Interviewer: The target is the heme-degrading monooxygenase HmoA from Actinomycetes, with the sequence: MITLVNKVTVTGDLAEFERAHSAVAEFMRVQPGARRFQLLRSAEDPTVFVEVAEWESRDHHARALAAPGFYERAGVMRSLAEFERAMYDVVRTEEPSSGA

The starting nanobody, numbered sequentially along its chain, is: QVQLQESGGGLVQAGGSLRLSCAASGGISDIEMMAWFRQAPGKAREFAAGIKIETDAKDYEDSVKGRFTISRDNAKNTMYLQMNSLKPEDTAVYYCAAWVTRRTNPNGREKMRFYWGKGTQVTVSS

Designer: All structures here are predicted, and every binding outcome is computed from their interfaces, not measured.

Interviewer: The first candidate is F114D, in CDR3. What happens?

Designer: Predicted affinity falls. F114 rests against the target's R78 and S79, but with aspartate the model cannot place the nanobody reliably. A negative charge near arginine apparently cannot replace a broad ring. The starting design remains the running best.

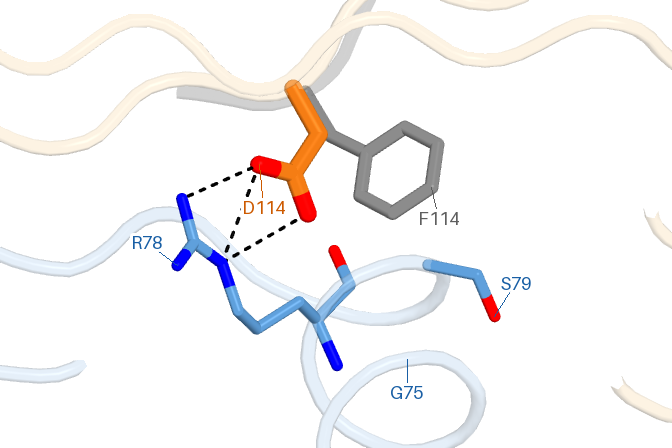
F114D near target G75, R78 and S79, with the old side chain gray, the new one orange and target residues blue. These views use one predicted model apiece and draw its polar contacts as dashes; only those that persist from model to model count as bonds in the text.

Interviewer: What about T55L in CDR2, with R109H and R113W in CDR3?

Designer: Predicted affinity holds about level, so none is kept. Position 55 stays off the interface. H109 still meets target A86 but gives up arginine's salt bridge to E84, and W113 loses the one to target E82. Those bridges seem dispensable in this combination.

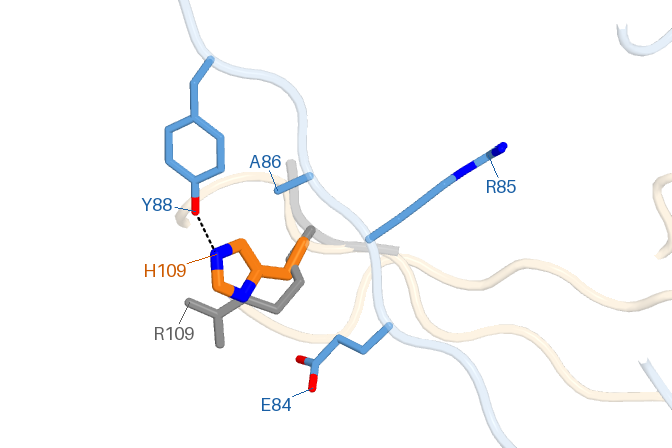
R109H beside target E84, R85, A86 and Y88.

Interviewer: And R109W alone?

Designer: Predicted affinity rises, making this the running best. Arginine reaches only the target's E84 and A86, while tryptophan spreads over V5, E84, R85, A86 and Y88. Covering this partly hydrophobic strand surface is probably worth more than the lost salt bridge.

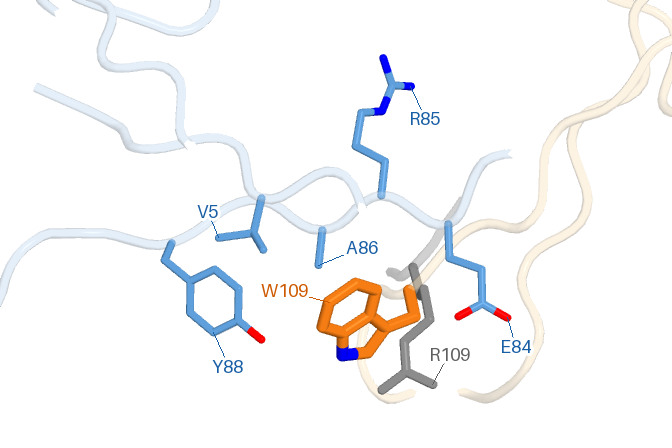
R109W with target V5, E84, R85, A86 and Y88.

Interviewer: How do W99F, G108Y and R113A fare, all in CDR3?

Designer: By the model, that candidate is less likely to bind. The smaller ring at 99 keeps target R78 but no longer reaches F83. A113 touches target E82 without a charge to pair with it, and Y108, like glycine, only grazes the target. Either loss could be responsible.

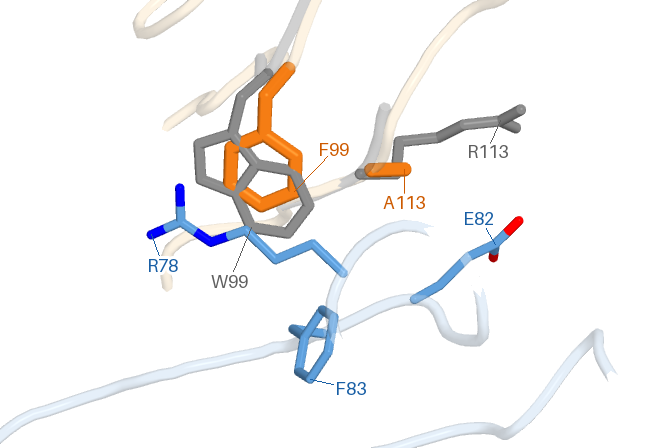
W99F and R113A near target R78, E82 and F83.

Interviewer: Take K52I in CDR2, with W99E and F114W.

Designer: Predicted affinity drops. I52 loses lysine's contact with target Y71, and the binder's D59 also slips away from it. E99 forms a salt bridge with target R78 but abandons F83, while W114 adds a hydrogen bond to R78's backbone. The new polar links apparently fail to repay the lost contacts with aromatic rings.

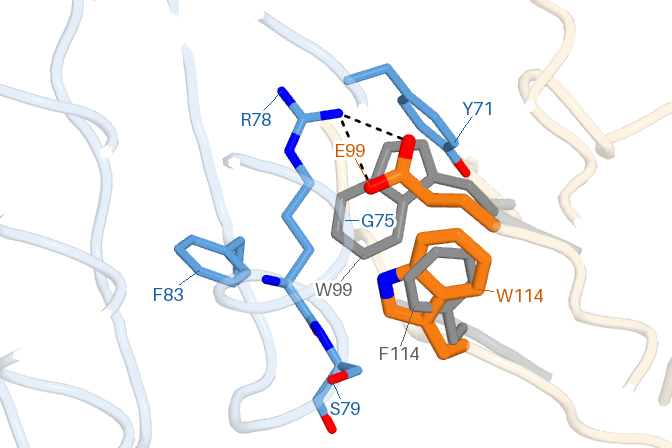
F114W and W99E among target Y71, R78, S79 and F83.

Interviewer: What do K52Y, R103P and E110S do?

Designer: They leave predicted affinity about the same and are not adopted. Y52 meets target Y71 as lysine does, and position 103 in CDR3 stays clear. S110 loses the salt bridge to target R85 but keeps the backbone hydrogen bond, which may matter more. The binder's W109 also gains a hydrogen bond to target Y88.

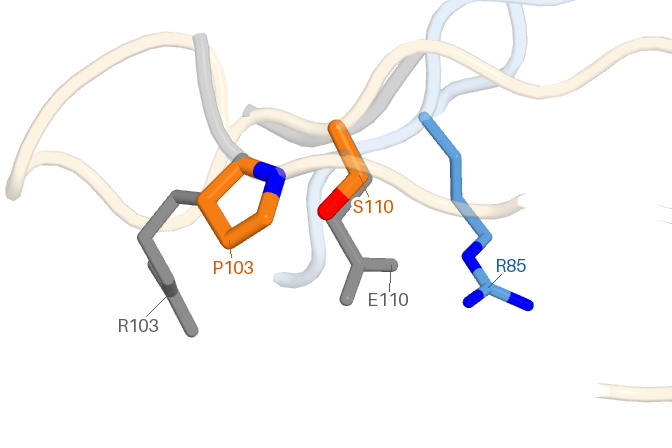
E110S and R103P, with target R85.

Interviewer: Next comes D59L in CDR2, with R113Y and F114I.

Designer: The model makes binding less likely. D59 hydrogen-bonds to the target backbone at G69, Y71 and E72, which a leucine side chain cannot do, and L59 merely leans on Y71. Y113 loses target E82, I114 loses S79, and the binder's W99 leaves F83. The blame cannot be divided.

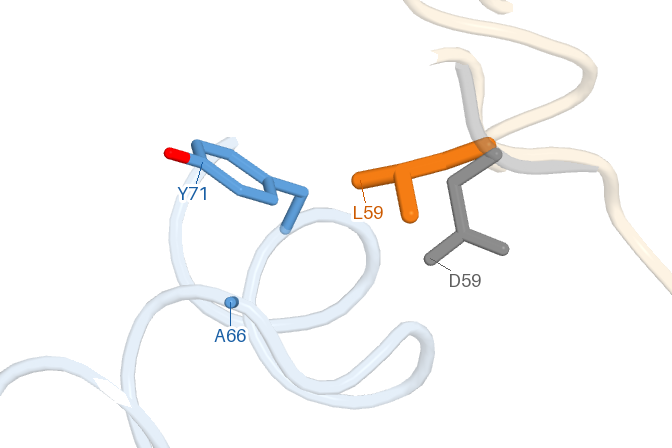
D59L near target A66 and Y71, with the old binder laid onto the new pose.

Interviewer: Suppose it is D59N, alongside A57V and F114H.

Designer: Predicted affinity falls sharply. Despite its similar shape, N59 loses aspartate's hydrogen bonds, suggesting that the carboxylate suits the backbone at the start of this target helix. V57 loses a faint contact with target Y71. H114 bonds to target S79's backbone but leaves R78, and the binder's W99 again loses F83.

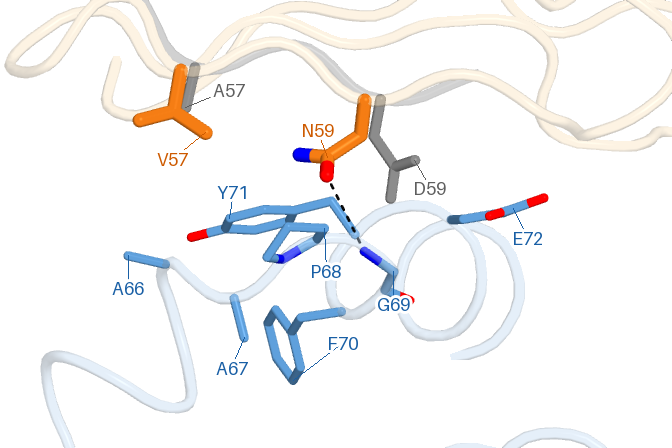
D59N and A57V beside the target stretch from A66 to E72.

Interviewer: And E110N, R113F and F114W?

Designer: That candidate is far less likely to bind, by the model. The salt bridges from 110 to target R85 and from 113 to target E82 both disappear, although the backbone bond at 110 survives and W114 bonds to target R78's backbone. Each bridge has been lost before at no net cost, so losing both, or the bulk at 114, may be the trouble.

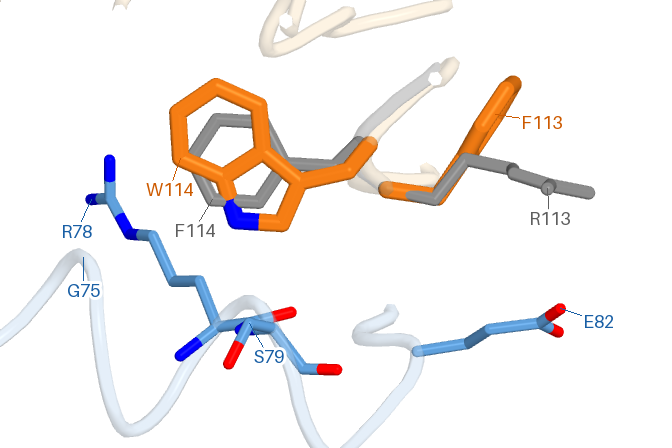
F114W and R113F near target G75, R78, S79 and E82.

Interviewer: What comes of P106G, M112Q and F114Y in CDR3?

Designer: Predicted affinity goes up, and all are carried into the running best. Position 106 stays off the target. Q112 keeps the backbone bond to target F83 and the contact with R85, but no longer lies against F83. Y114 covers target R78 and S79 as phenylalanine does. With the binder's D59 also losing some contacts, the gain has no obvious explanation.

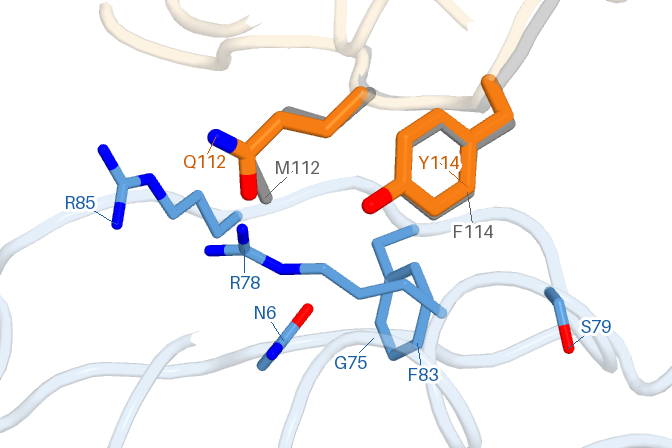
M112Q and F114Y with target R78, S79, F83 and R85.

Interviewer: Then G108A, K111R and the reversal Y114F?

Designer: There is a large fall in predicted affinity. The substituted positions keep their contacts, including that of 111 with target E84. Elsewhere, however, W99 loses target F83, and W109 loses target V5 and Y88. CDR3 seems to sit differently, though the missing hydroxyl cannot be singled out as the cause.

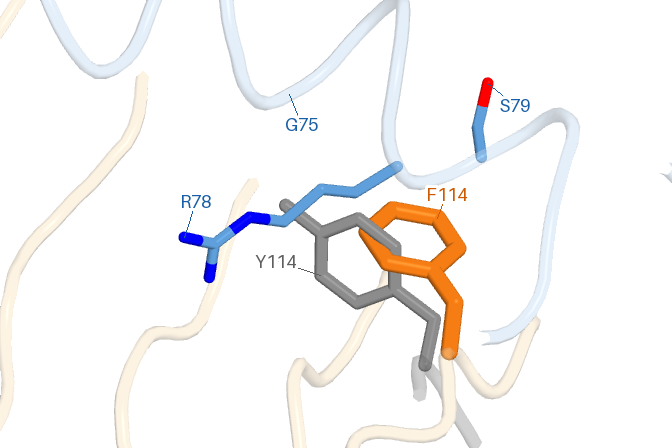
Y114F beside target G75, R78 and S79.

Interviewer: How about K52R, A57G and R113Q?

Designer: Binding becomes less likely, by the model. R52 adds hydrogen bonds to target Y71 and the backbone of L65, and G57 just brushes Y71. Neutral Q113 still touches target E82 but cannot form the salt bridge. That loss may outweigh the additions; more hydrogen bonds do not guarantee a better prediction.

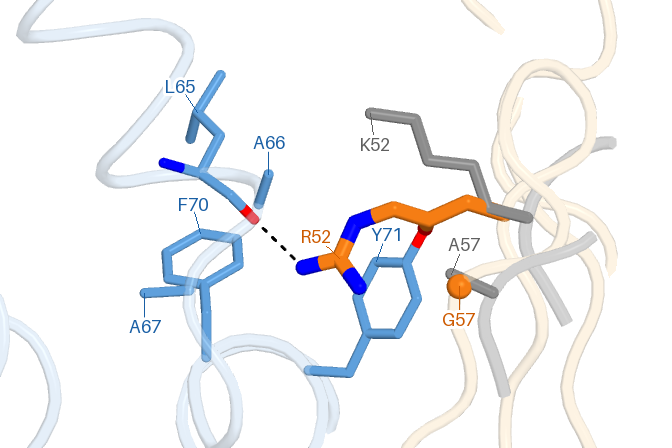
K52R and A57G near target L65, A66 and Y71.

Interviewer: What follows from K52M, W109Q and Q112M?

Designer: Predicted affinity declines. M52 keeps target Y71, and M112 recovers its contact with target F83. But Q109 only skims the target's E84, R85 and A86, and misses V5 and Y88 entirely. Given what tryptophan achieves alone there, its removal is the likeliest cause.

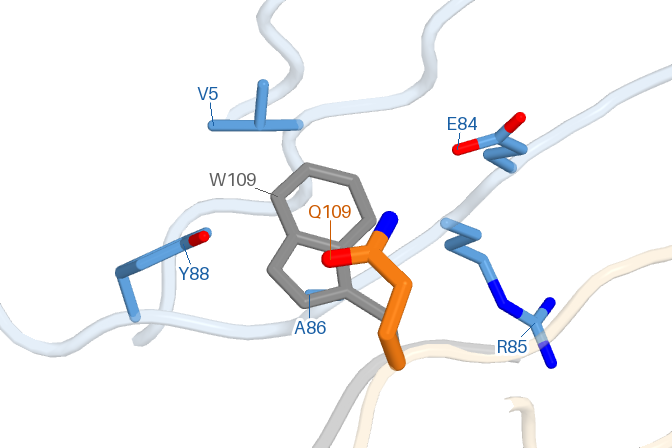
W109Q with target V5, E84, R85, A86 and Y88.

Interviewer: And M34E by itself, in CDR1?

Designer: Predicted affinity is essentially unchanged, and the running best stands. Neither methionine nor glutamate makes a lasting contact with the target, so the new charge has no partner there.

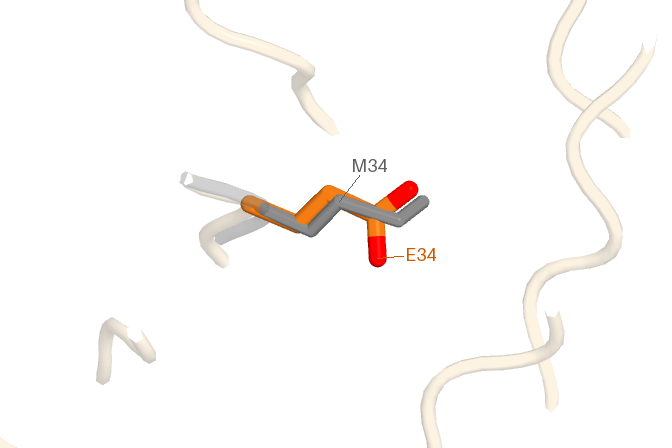
M34E, with no target residue close enough to be drawn.

Interviewer: Consider M33S in CDR1, K52Y in CDR2 and T104I in CDR3.

Designer: The model finds this more likely to bind, and it becomes the running best. S33 keeps methionine's contact with target Y71 and adds a hydrogen bond, as does the binder's backbone at 34. Y52 lies against Y71 and bonds to target L65's backbone. I104 reaches target E84, which threonine does not. Smaller serine may let Y71 settle in, but no substitution is isolated.

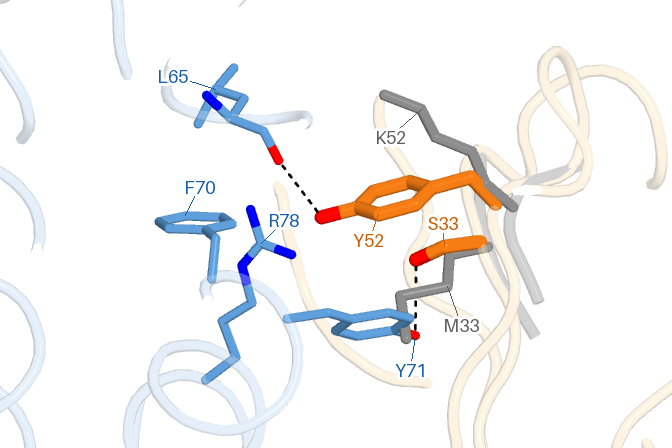
K52Y and M33S with target L65, F70, Y71 and R78.

Interviewer: What is the result of A35N in CDR1, with I104L and R113T?

Designer: Predicted affinity drops steeply. L104 still meets target E84, but T113 loses the salt bridge to E82. N35 loses alanine's light touch on target Y71, and the hydrogen bonds to Y71 from the binder's S33, M34 and Y114 vanish. A larger residue at 35 may disturb that network.

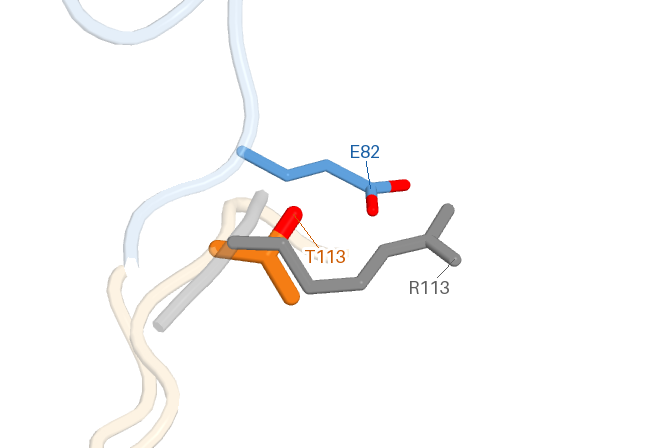
R113T beside target E82.

Interviewer: Now M34E and R103P together, plus R113K?

Designer: Predicted affinity rises, and the running best takes all of them. E34 keeps the backbone bond to target Y71, P103 stays clear, and K113 preserves the salt bridge to target E82. The contacts do not explain the gain. M34E and R103P have each appeared in neutral candidates, but in different backgrounds, so lysine cannot simply take the credit.

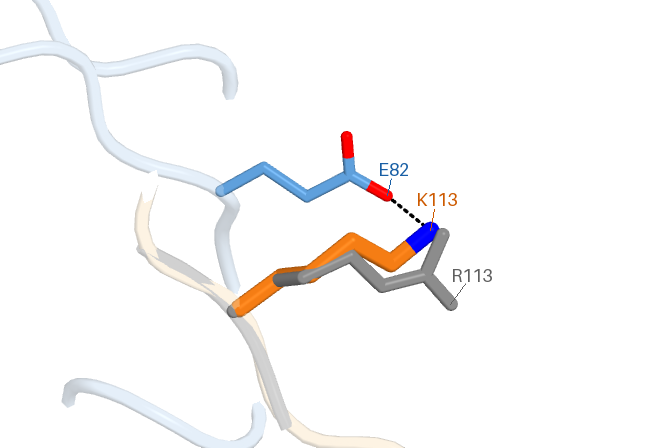
R113K beside target E82.

Interviewer: What about A35R, D59E and E110Q?

Designer: By the model, binding is much less likely. R35 puts positive charge near target R78, and the binder's S33 and E34 lose their hold on Y71. E59 keeps aspartate's charge but loses its hydrogen bonds to the target backbone, perhaps because it is too long. Q110 keeps the backbone bond to target R85 without the salt bridge.

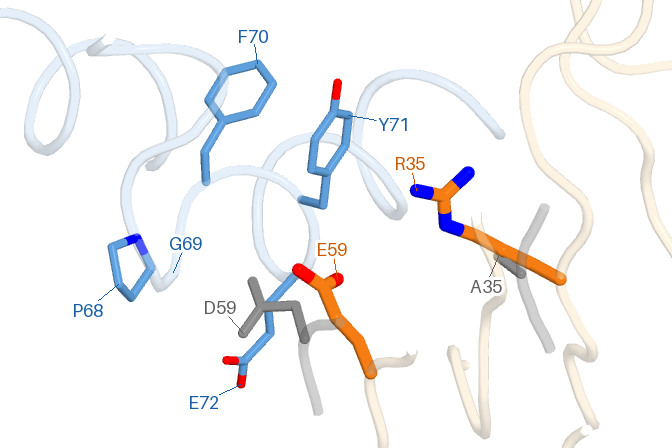
D59E and A35R near target P68, G69, F70, Y71 and E72.

Interviewer: And E54R, D56G and K58T in CDR2?

Designer: Predicted affinity hardly moves, so they are left out. None of these positions engages the target before or after, which probably explains why changing their charges matters so little.

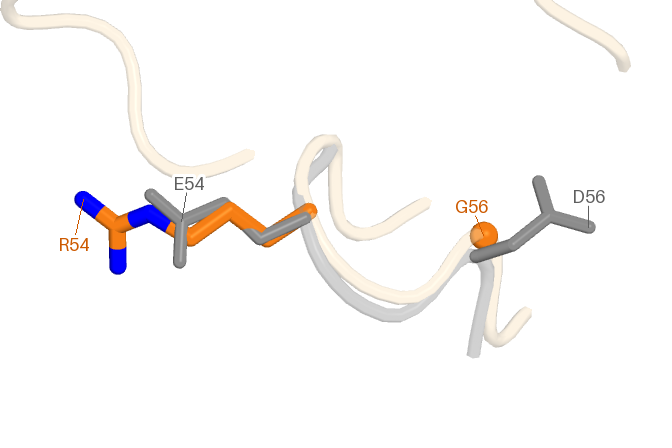
E54R and D56G, with no target residue close enough to be drawn.

Interviewer: Which design is best overall?

Designer: The one carrying M33S, M34E, K52Y, R103P, T104I, P106G, R109W, M112Q, R113K and F114Y. Its predicted affinity is far above the starting design's, and its modelled interface is confident. Its sequence is: QVQLQESGGGLVQAGGSLRLSCAASGGISDIESEAWFRQAPGKAREFAAGIYIETDAKDYEDSVKGRFTISRDNAKNTMYLQMNSLKPEDTAVYYCAAWVTRPINGNGWEKQKYYWGKGTQVTVSS

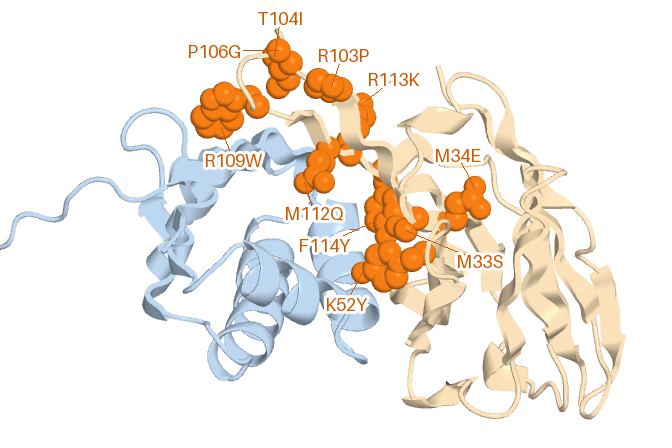
The final complex, with the target pale blue, the binder pale orange and side chains that differ from the start as orange spheres.

Interviewer: What does this target want from a binder?

Designer: The predictions favor gripping both its helical face and its strands. On the strands, the clearest preference is tryptophan at binder position 109, covering target V5 and E84 through Y88. Binder positions 110 and 112 pair backbone to backbone with target R85 and F83, with room for some side-chain variation. A positive residue at 113 suits target E82, and W99 spans target R78 and F83.

On the helical face, the predictions favor surrounding target Y71 with a small polar residue at 33, tyrosine at 52 and aspartate at 59. Tyrosine at 114 bonds to Y71 while covering R78 and S79, and the binder's framework residues F37, F47 and W116 lie along the same helix.

They disfavor aspartate at 114 and, judging from combined substitutions, enlarging A35, replacing D59 or W99, and usually removing the positive charge at 113. Changes at 54, 55, 56 and 58 appear to offer little.